# Shaping a nanobody interface on a bacterial RidA family protein

The target, a bacterial RidA family protein, has the sequence: MDAITRYEIHEGWAHAGMVAAGGLVFVSYCVGRTTGTTTEQVHGALDTLEARLATIGLSLTHVVQVDALFADIWEIPAMEAVFRERFTAGYPARKSIQTAFAHEGLRFQLDAVAHRGVAAP

The starting nanobody is: QVQLVETGGGLVQPGGSLRLSCTASGFDLRLHWMNWVRQAPGKGLEWLSLISGLRGSTSYADSVKGRFTISRDNAKNTLYLQMNSLQPDDTAVYFCARASTFGAADSIDFLEHWGQGTQVTVSS

In silico complex, binder last:
């Protein structure tokens, strides 16, 4: 029936980049560059997400949930402008939180859940 | 198997230009962040430029901004670095490298596959 499939396994960190189960794909944290504005870093994180999903035949249209993590929570409007541009077939469910990051210069990170089903029109 | 091969290095006079190529095999260049990095004699690695996967967005280190241009030809699965206005300080071995998904795309510590490098020498 539904097997659990793990992709992008890093044994040293006990970490899978994606885990597919039950029609859902759980995507581990996505970051892009550590430089530039929050707008640029939101695009970078989505570029990472999009490229990872493409390796298994999916796209941003399959994303159903995003956890958005910010260095400065007041930058949510900048992320929303990027989301309006990049999620053209419907918006994912979303949670936004402020947190500290391990990478110097990082302003934005996300993780996501996608569904392998029919892509939105 | 993943392989990256750089070509196009050589000797050039100050003010000159070179175009480096990095041919990828075993993976699709469009699905990964790709970087150029250099190492001058006796120095550490210096990150130069990156290009994002499907969208193709680019970024540059201040030391090369305006002089170097990263690009790719997806049909040839090849990454390029156009280098203009070369100076002696640009003398180095130049590498292309694929970013790991387990860290920031522009972090040298998280570049997982490297080419063998190509030597660029700028001298009169």
């Amino acid at each position: 029936m539904d097997a659990i499939t793990r992709y992008e396994i890093h044994e040293g960190w006990a970490h899978a980049g994606m885990v597919a189960a039950g029609g859902l794909v759980f995507v581990s944290y996505c970051v892009g560059r550590t430089t530039g504005t929050t707008t640029e870093q939101v695009h970078g994180a989505l570029d990472t997400l999009e490229a990872r999903l493409a390796t298994i035949g999916l796209s941003l249209t399959h994303v159903v949930q995003v956890d958005a993590l910010f260095a400065d929570i007041w930058e949510i409007p900048a992320m929303e402008a990027v989301f309006r541009e990049r999620f053209t077939a419907g918006y994912p469910a979303r949670k936004s939180i402020q947190t500290a990051f391990a990478h110097e210069g990082l302003r934005f990170q996300l993780d996501a859940v996608a569904h392998r089903g029919v892509a939105a029109p | 198997q993943v392989q990256l091969v750089e070509t196009g290095g050589g000797l050039v006079q100050p003010g000159g230009s070179l175009r480096l190529s990095c041919t990828a095999s075993g993976f699709d260049l469009r699905l990964h962040w790709m970087n150029w990095v250099r190492q001058a004699p006796g120095k550490g690695l210096e990150w130069l430029s990156l290009i994002s996967g499907l969208r193709g967005s680019t970024s540059y280190a201040d030391s090369v901004k305006g002089r170097f241009t990263i690009s790719r030809d997806n049909a040839k699965n090849t990454l390029y670095l156009q280098m203009n206005s070369l100076q002696p300080d640009d003398t180095a071995v130049y590498f292309c490298a694929r970013a790991s998904t387990f860290g920031a795309a522009d972090s040298i510590d998280f570049l997982e596959h490297w080419g063998q490098g190509t030597q660029v020498t700028v001298s009169s």

Residues are numbered sequentially along each chain, not by an antibody scheme. All structures and binding changes here come from computational assessment of predicted interfaces, not from measurement.

The site combines a target helix bearing His43, Gly44, Asp47, Thr48 and Ala51 with a loop running from Val31 to Thr35 and a patch that includes Glu8, His10, Trp13, His15 and His103. The nanobody's CDR1 and CDR2 mainly face the helix, while CDR3 meets the loop and the patch.

## Trial 1: R55Q + S59K + G103Y

Binder Arg55 forms a salt bridge with target Asp47, Ser59 hydrogen-bonds to target Arg33, and Gly103 grazes target Tyr29, Val31 and His103. The variant ranks far lower than the start, which remains the working design. No reliable complex is predicted. Losing the salt bridge or crowding the glycine's position could be responsible, but the replacements cannot be separated.

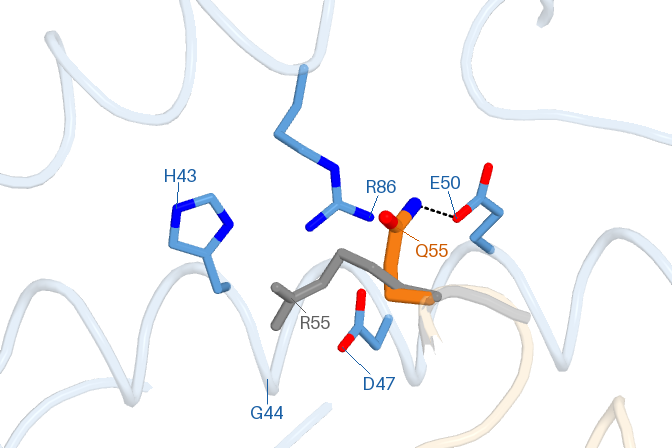
R55Q near target His43, Asp47 and Arg86, with the old side chain gray, the new one orange and target residues blue. The close-ups each come from a single predicted structure, whose polar contacts are dashed; a bond that most other predictions lack is treated as absent in the text.

## Trial 2: W33F + A104F + A105S

Binder Trp33 lies against target Gly32 and Gly44 and hydrogen-bonds to target Thr48. Ala104 touches target His103, and Ala105 shares a backbone hydrogen bond with target Gly32. The combination scores far below the working design and is dropped.

Phe104 reaches more of the target and Ser105 adds a hydrogen bond, but Phe33 exchanges the tryptophan's contacts for one with target Asp47, and binder Phe110 leaves target His103. Loss of the indole may outweigh the gains.

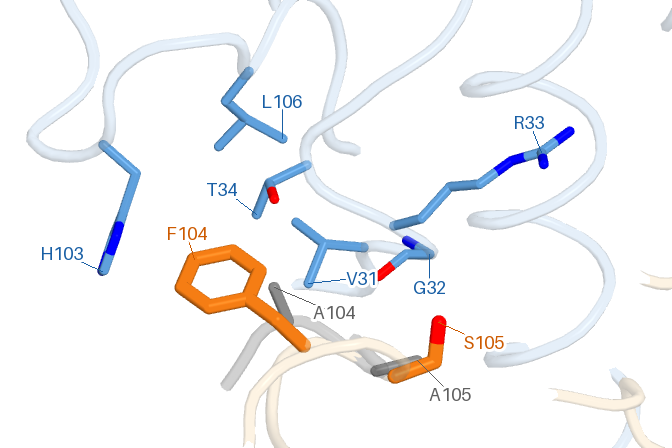
A104F + A105S beside target Val31, Gly32, Thr34, His103 and Leu106.

## Trial 3: A104P

Binder Ala104, in CDR3, rests on target His103. Proline outperforms it in silico and enters the working design. The ring keeps that contact and adds target Thr34. It probably supplies compact packing while restraining the loop.

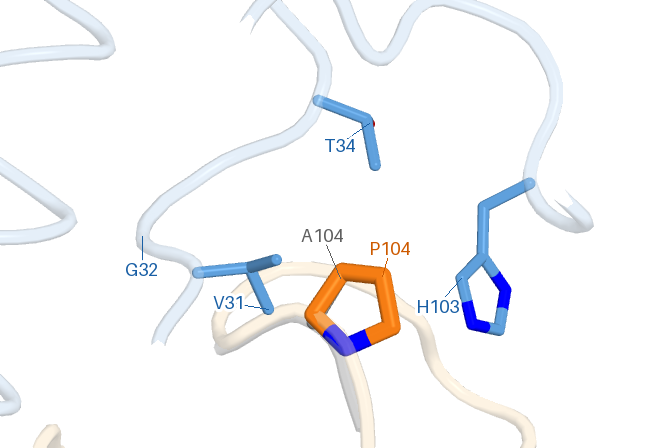
A104P with target Val31, Gly32, Thr34 and His103.

## Trial 4: R55M

Binder Arg55 touches target His43 and pairs with target Asp47, although the like charge of target Arg86 lies close by. The replacement is expected to hurt binding greatly, so arginine stays.

Met55 contacts target Asp47 and Arg86 but cannot form a salt bridge, and binder Asp106 loses a hydrogen bond to target Thr35. The ion pair appears to be worth more than any relief from repulsion.

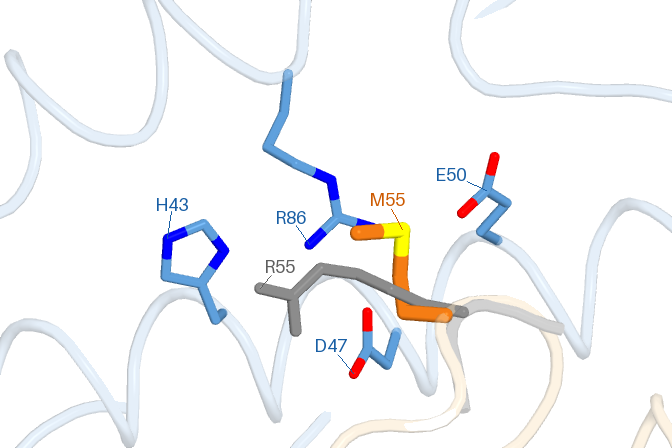
R55M among target His43, Asp47, Glu50 and Arg86.

## Trial 5: L31Y + T101P + F102H

Binder Leu31 only brushes target Ala51, Ala54 and Thr55. Thr101 hydrogen-bonds to target Glu8 and, through its backbone, to target Arg52. Phe102 sits against target Glu8, His10, Trp13 and His15, with its backbone bonded to target Tyr29. The variant ranks higher, and all three replacements carry forward.

Tyr31 settles on target Ala54 and Thr55, while Pro101 leans on target Glu8 and retains its backbone bond. His102 stays in the aromatic patch and hydrogen-bonds to target His15 and the backbone of target Glu8. A polar ring plausibly suits this patch, though no single replacement can be credited.

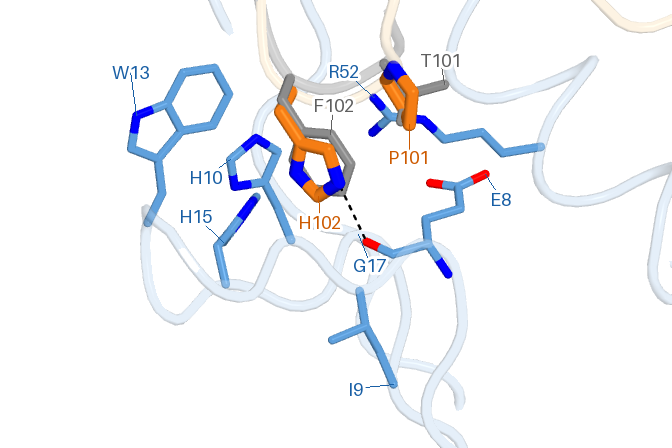
T101P + F102H with target Glu8, His10, Trp13, His15 and Arg52.

## Trial 6: S57K + P101Y + D106W

Binder Ser57 skims target Asp47, and Pro101 engages target Glu8 and Arg52. Asp106 lies along target Arg33 and Thr34, hydrogen-bonding to the threonine's side chain and backbone. This set underperforms badly in silico and is discarded. The prediction yields no dependable binding arrangement. One possibility is that the bulky aromatics disrupt the fit of CDR3.

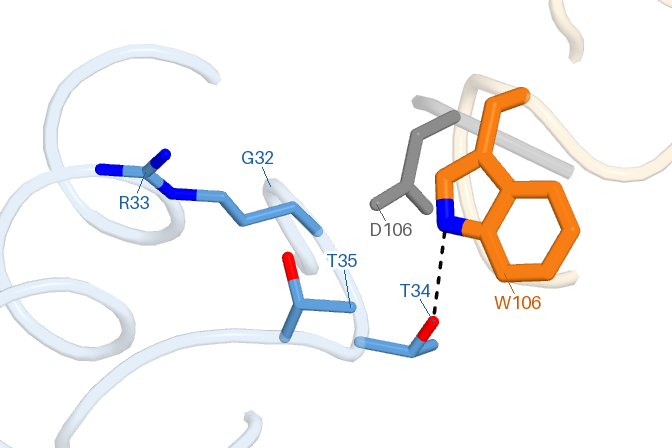
D106W beside target Gly32, Arg33, Thr34 and Thr35.

## Trial 7: P101L

Binder Pro101 contacts target Glu8, and its backbone bonds to target Arg52. Leucine scores below proline, which is retained. Leu101 keeps both interactions and also packs against the arginine, while binder His102 gains a backbone bond to target Tyr29. These contacts do not explain the decline; proline's rigidity may matter.

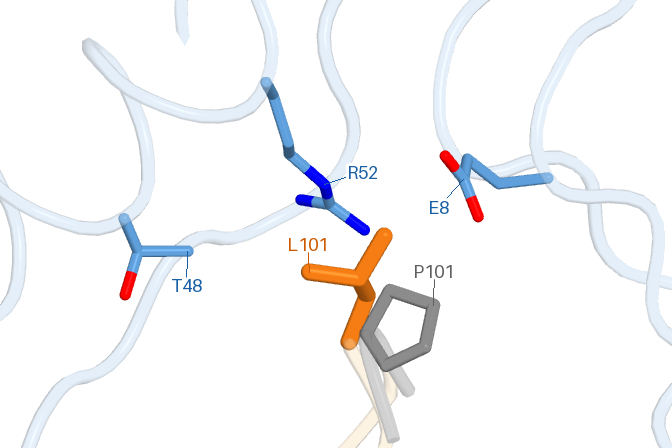
P101L near target Glu8, Thr48 and Arg52.

## Trial 8: G53P

Binder Gly53, in CDR2, makes only glancing contact with target Asp47 and Ala51. The replacement is expected to help and joins the working design. Pro53 packs against both residues, apparently filling space beside the helix. Binder Arg55 also stops touching target Arg86, which may ease repulsion.

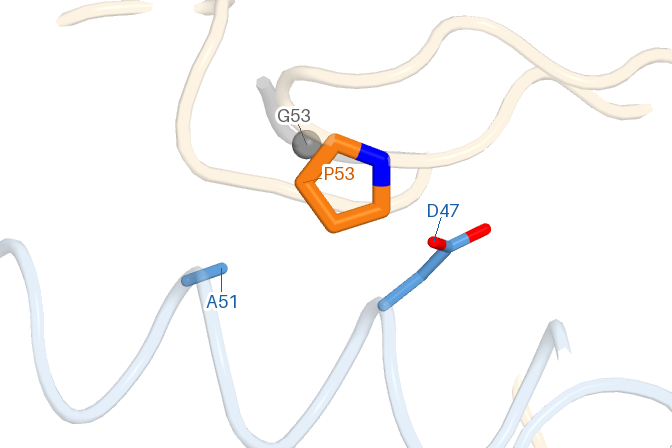
G53P facing target Asp47 and Ala51.

## Trial 9: Y31F + W33S + P104N

Binder Tyr31 rests on target Ala54, Trp33 spans target Gly32, Gly44 and Thr48, and Pro104 meets target Thr34 and His103. The variant ranks far lower and is set aside. Phe31 preserves its contact, but Ser33 has no lasting partner and Asn104 merely grazes target Val31 and Gly32. Lost packing at either or both of these last two binder positions is the likely cause.

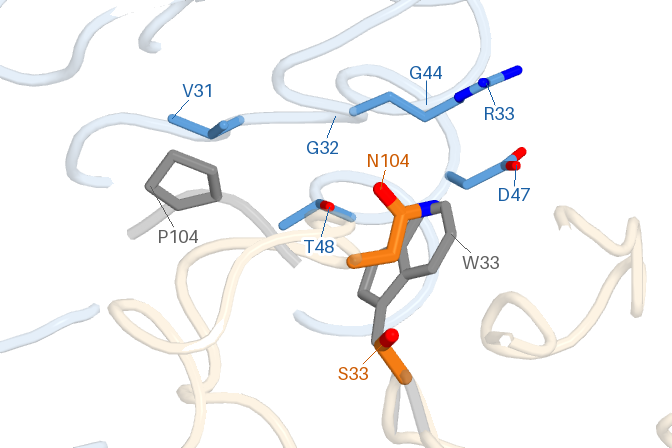
W33S + P104N near target Val31, Gly32, Gly44 and Thr48, with the old binder laid onto the new pose.

## Trial 10: S107T

Binder Ser107 has no stable contact with the target. Threonine scores about level with it, so serine stays. Thr107 just reaches target Thr34, seemingly too lightly to matter.

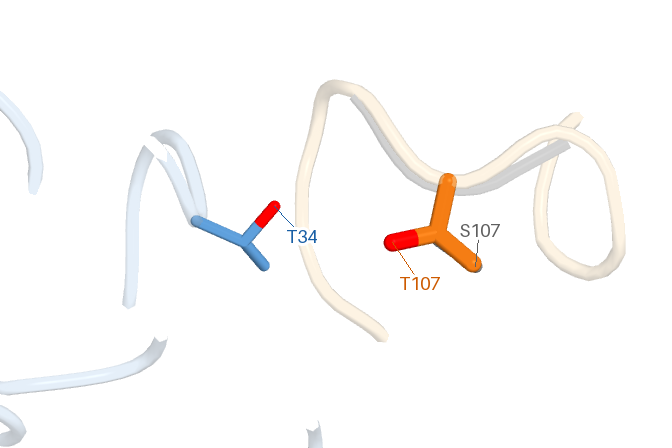
S107T beside target Thr34.

## Trial 11: D109E

Binder Asp109 lacks a consistent target partner. The ranking is essentially unchanged, and the replacement is not adopted. Glu109 finds no partner either, suggesting that a longer reach for the same charge offers nothing here.

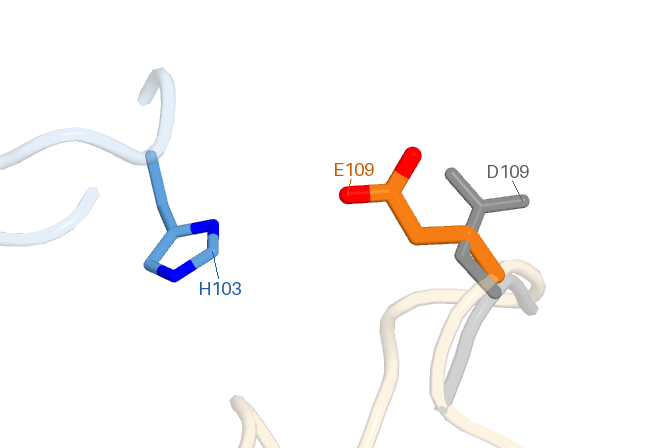
D109E with target His103.

## Trial 12: L29I

Binder Leu29, in CDR1, does not steadily engage the target. Isoleucine performs comparably in silico, and leucine remains. Ile29 also stays off the interface, and a new contact between binder Ser59 and target Arg33 brings no evident benefit.

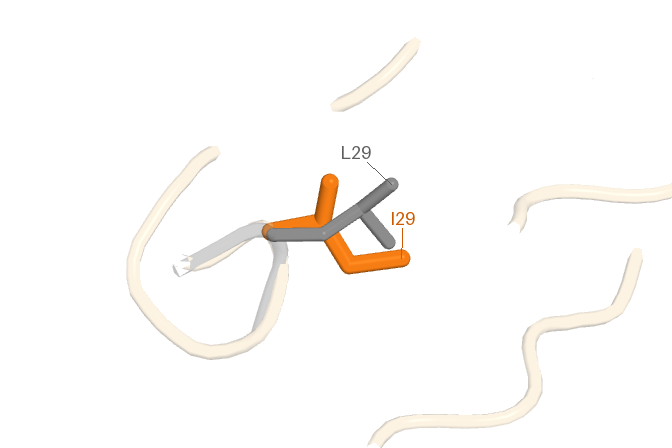
L29I, with no target residue close enough to draw.

## Trial 13: S57Y

Binder Ser57 lies at the edge of contact with target Asp47. The variant ranks alongside the working design and is not carried forward. Tyr57 both packs against target Arg33 and hydrogen-bonds to it. The cost of desolvating or immobilizing these side chains may offset the new interactions.

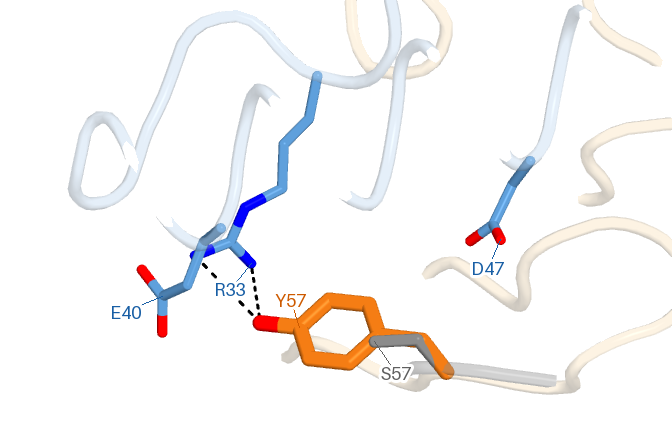
S57Y near target Arg33, Glu40 and Asp47.

## Trial 14: D106I

Binder Asp106 contacts target Arg33 and hydrogen-bonds to target Thr34 and Thr35. Isoleucine underperforms in silico, so aspartate is kept.

Ile106 lies along target Val31, Gly32 and Arg33 and makes backbone bonds with target Gly32 and Thr34. However, the side-chain hydrogen bonds vanish, and binder Pro101, Pro104 and Ala105 each lose an interaction. Nonpolar packing seems a poor substitute for a carboxylate facing threonine hydroxyls.

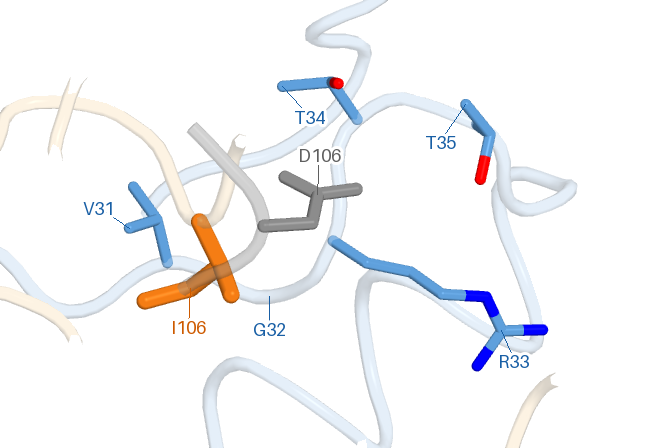
D106I along the target loop from Val31 to Thr35.

## Trial 15: W33H + S52Y + P101W

Binder Trp33 covers target Gly32 and Gly44 and bonds to target Thr48. Ser52 hydrogen-bonds to target Asp47, and Pro101 meets target Glu8 and Arg52. The combination scores far below the working design and is dropped.

His33 keeps the bond to target Thr48 but leaves the glycines. Tyr52 now covers them, without serine's bond to target Asp47. Trp101 packs more widely but lacks the backbone bond to target Arg52. The added bulk probably fails to repay the lost interactions, though individual effects are unresolved.

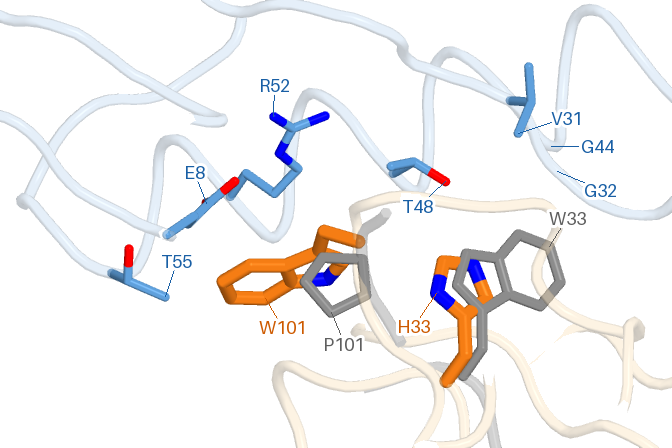
W33H + P101W with target Glu8, Gly32, Gly44, Thr48, Arg52 and Thr55.

## The final design and what the target favors

The best design carries L31Y + G53P + T101P + F102H + A104P. It ranks far higher than the start, with a confidently predicted interface.

Its sequence is: QVQLVETGGGLVQPGGSLRLSCTASGFDLRYHWMNWVRQAPGKGLEWLSLISPLRGSTSYADSVKGRFTISRDNAKNTLYLQMNSLQPDDTAVYFCARASPHGPADSIDFLEHWGQGTQVTVSS

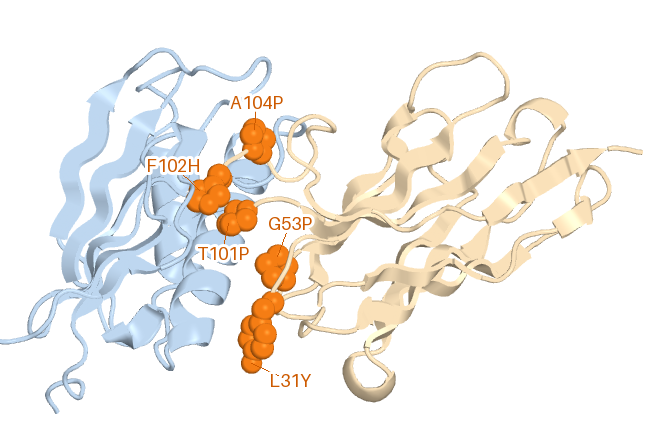
The final complex, with the target pale blue, the binder pale orange and side chains that differ from the start as orange spheres.

Against the target helix, the predictions favor binder Trp33, whose broad ring covers glycines and donates a hydrogen bond, although it is only ever replaced alongside other residues. They also favor a positive Arg55 and a small, polar Ser52 around target Asp47, with compact Pro53 beside them.

Against the target loop, they favor binder Pro104 for packing, the backbone bond of Ala105, and the Asp106 carboxylate for target Thr34 and Thr35. Binder Tyr31, Pro101 and His102 are favored as a group, providing aromatic packing on the helix, a constrained backbone and a polar ring in the histidine-rich patch.

The predictions argue against removing the charges at binder positions 55 and 106, shrinking Trp33 or enlarging Pro101. Conservative replacements off the interface change little, and additional contacts alone do not ensure stronger predicted binding.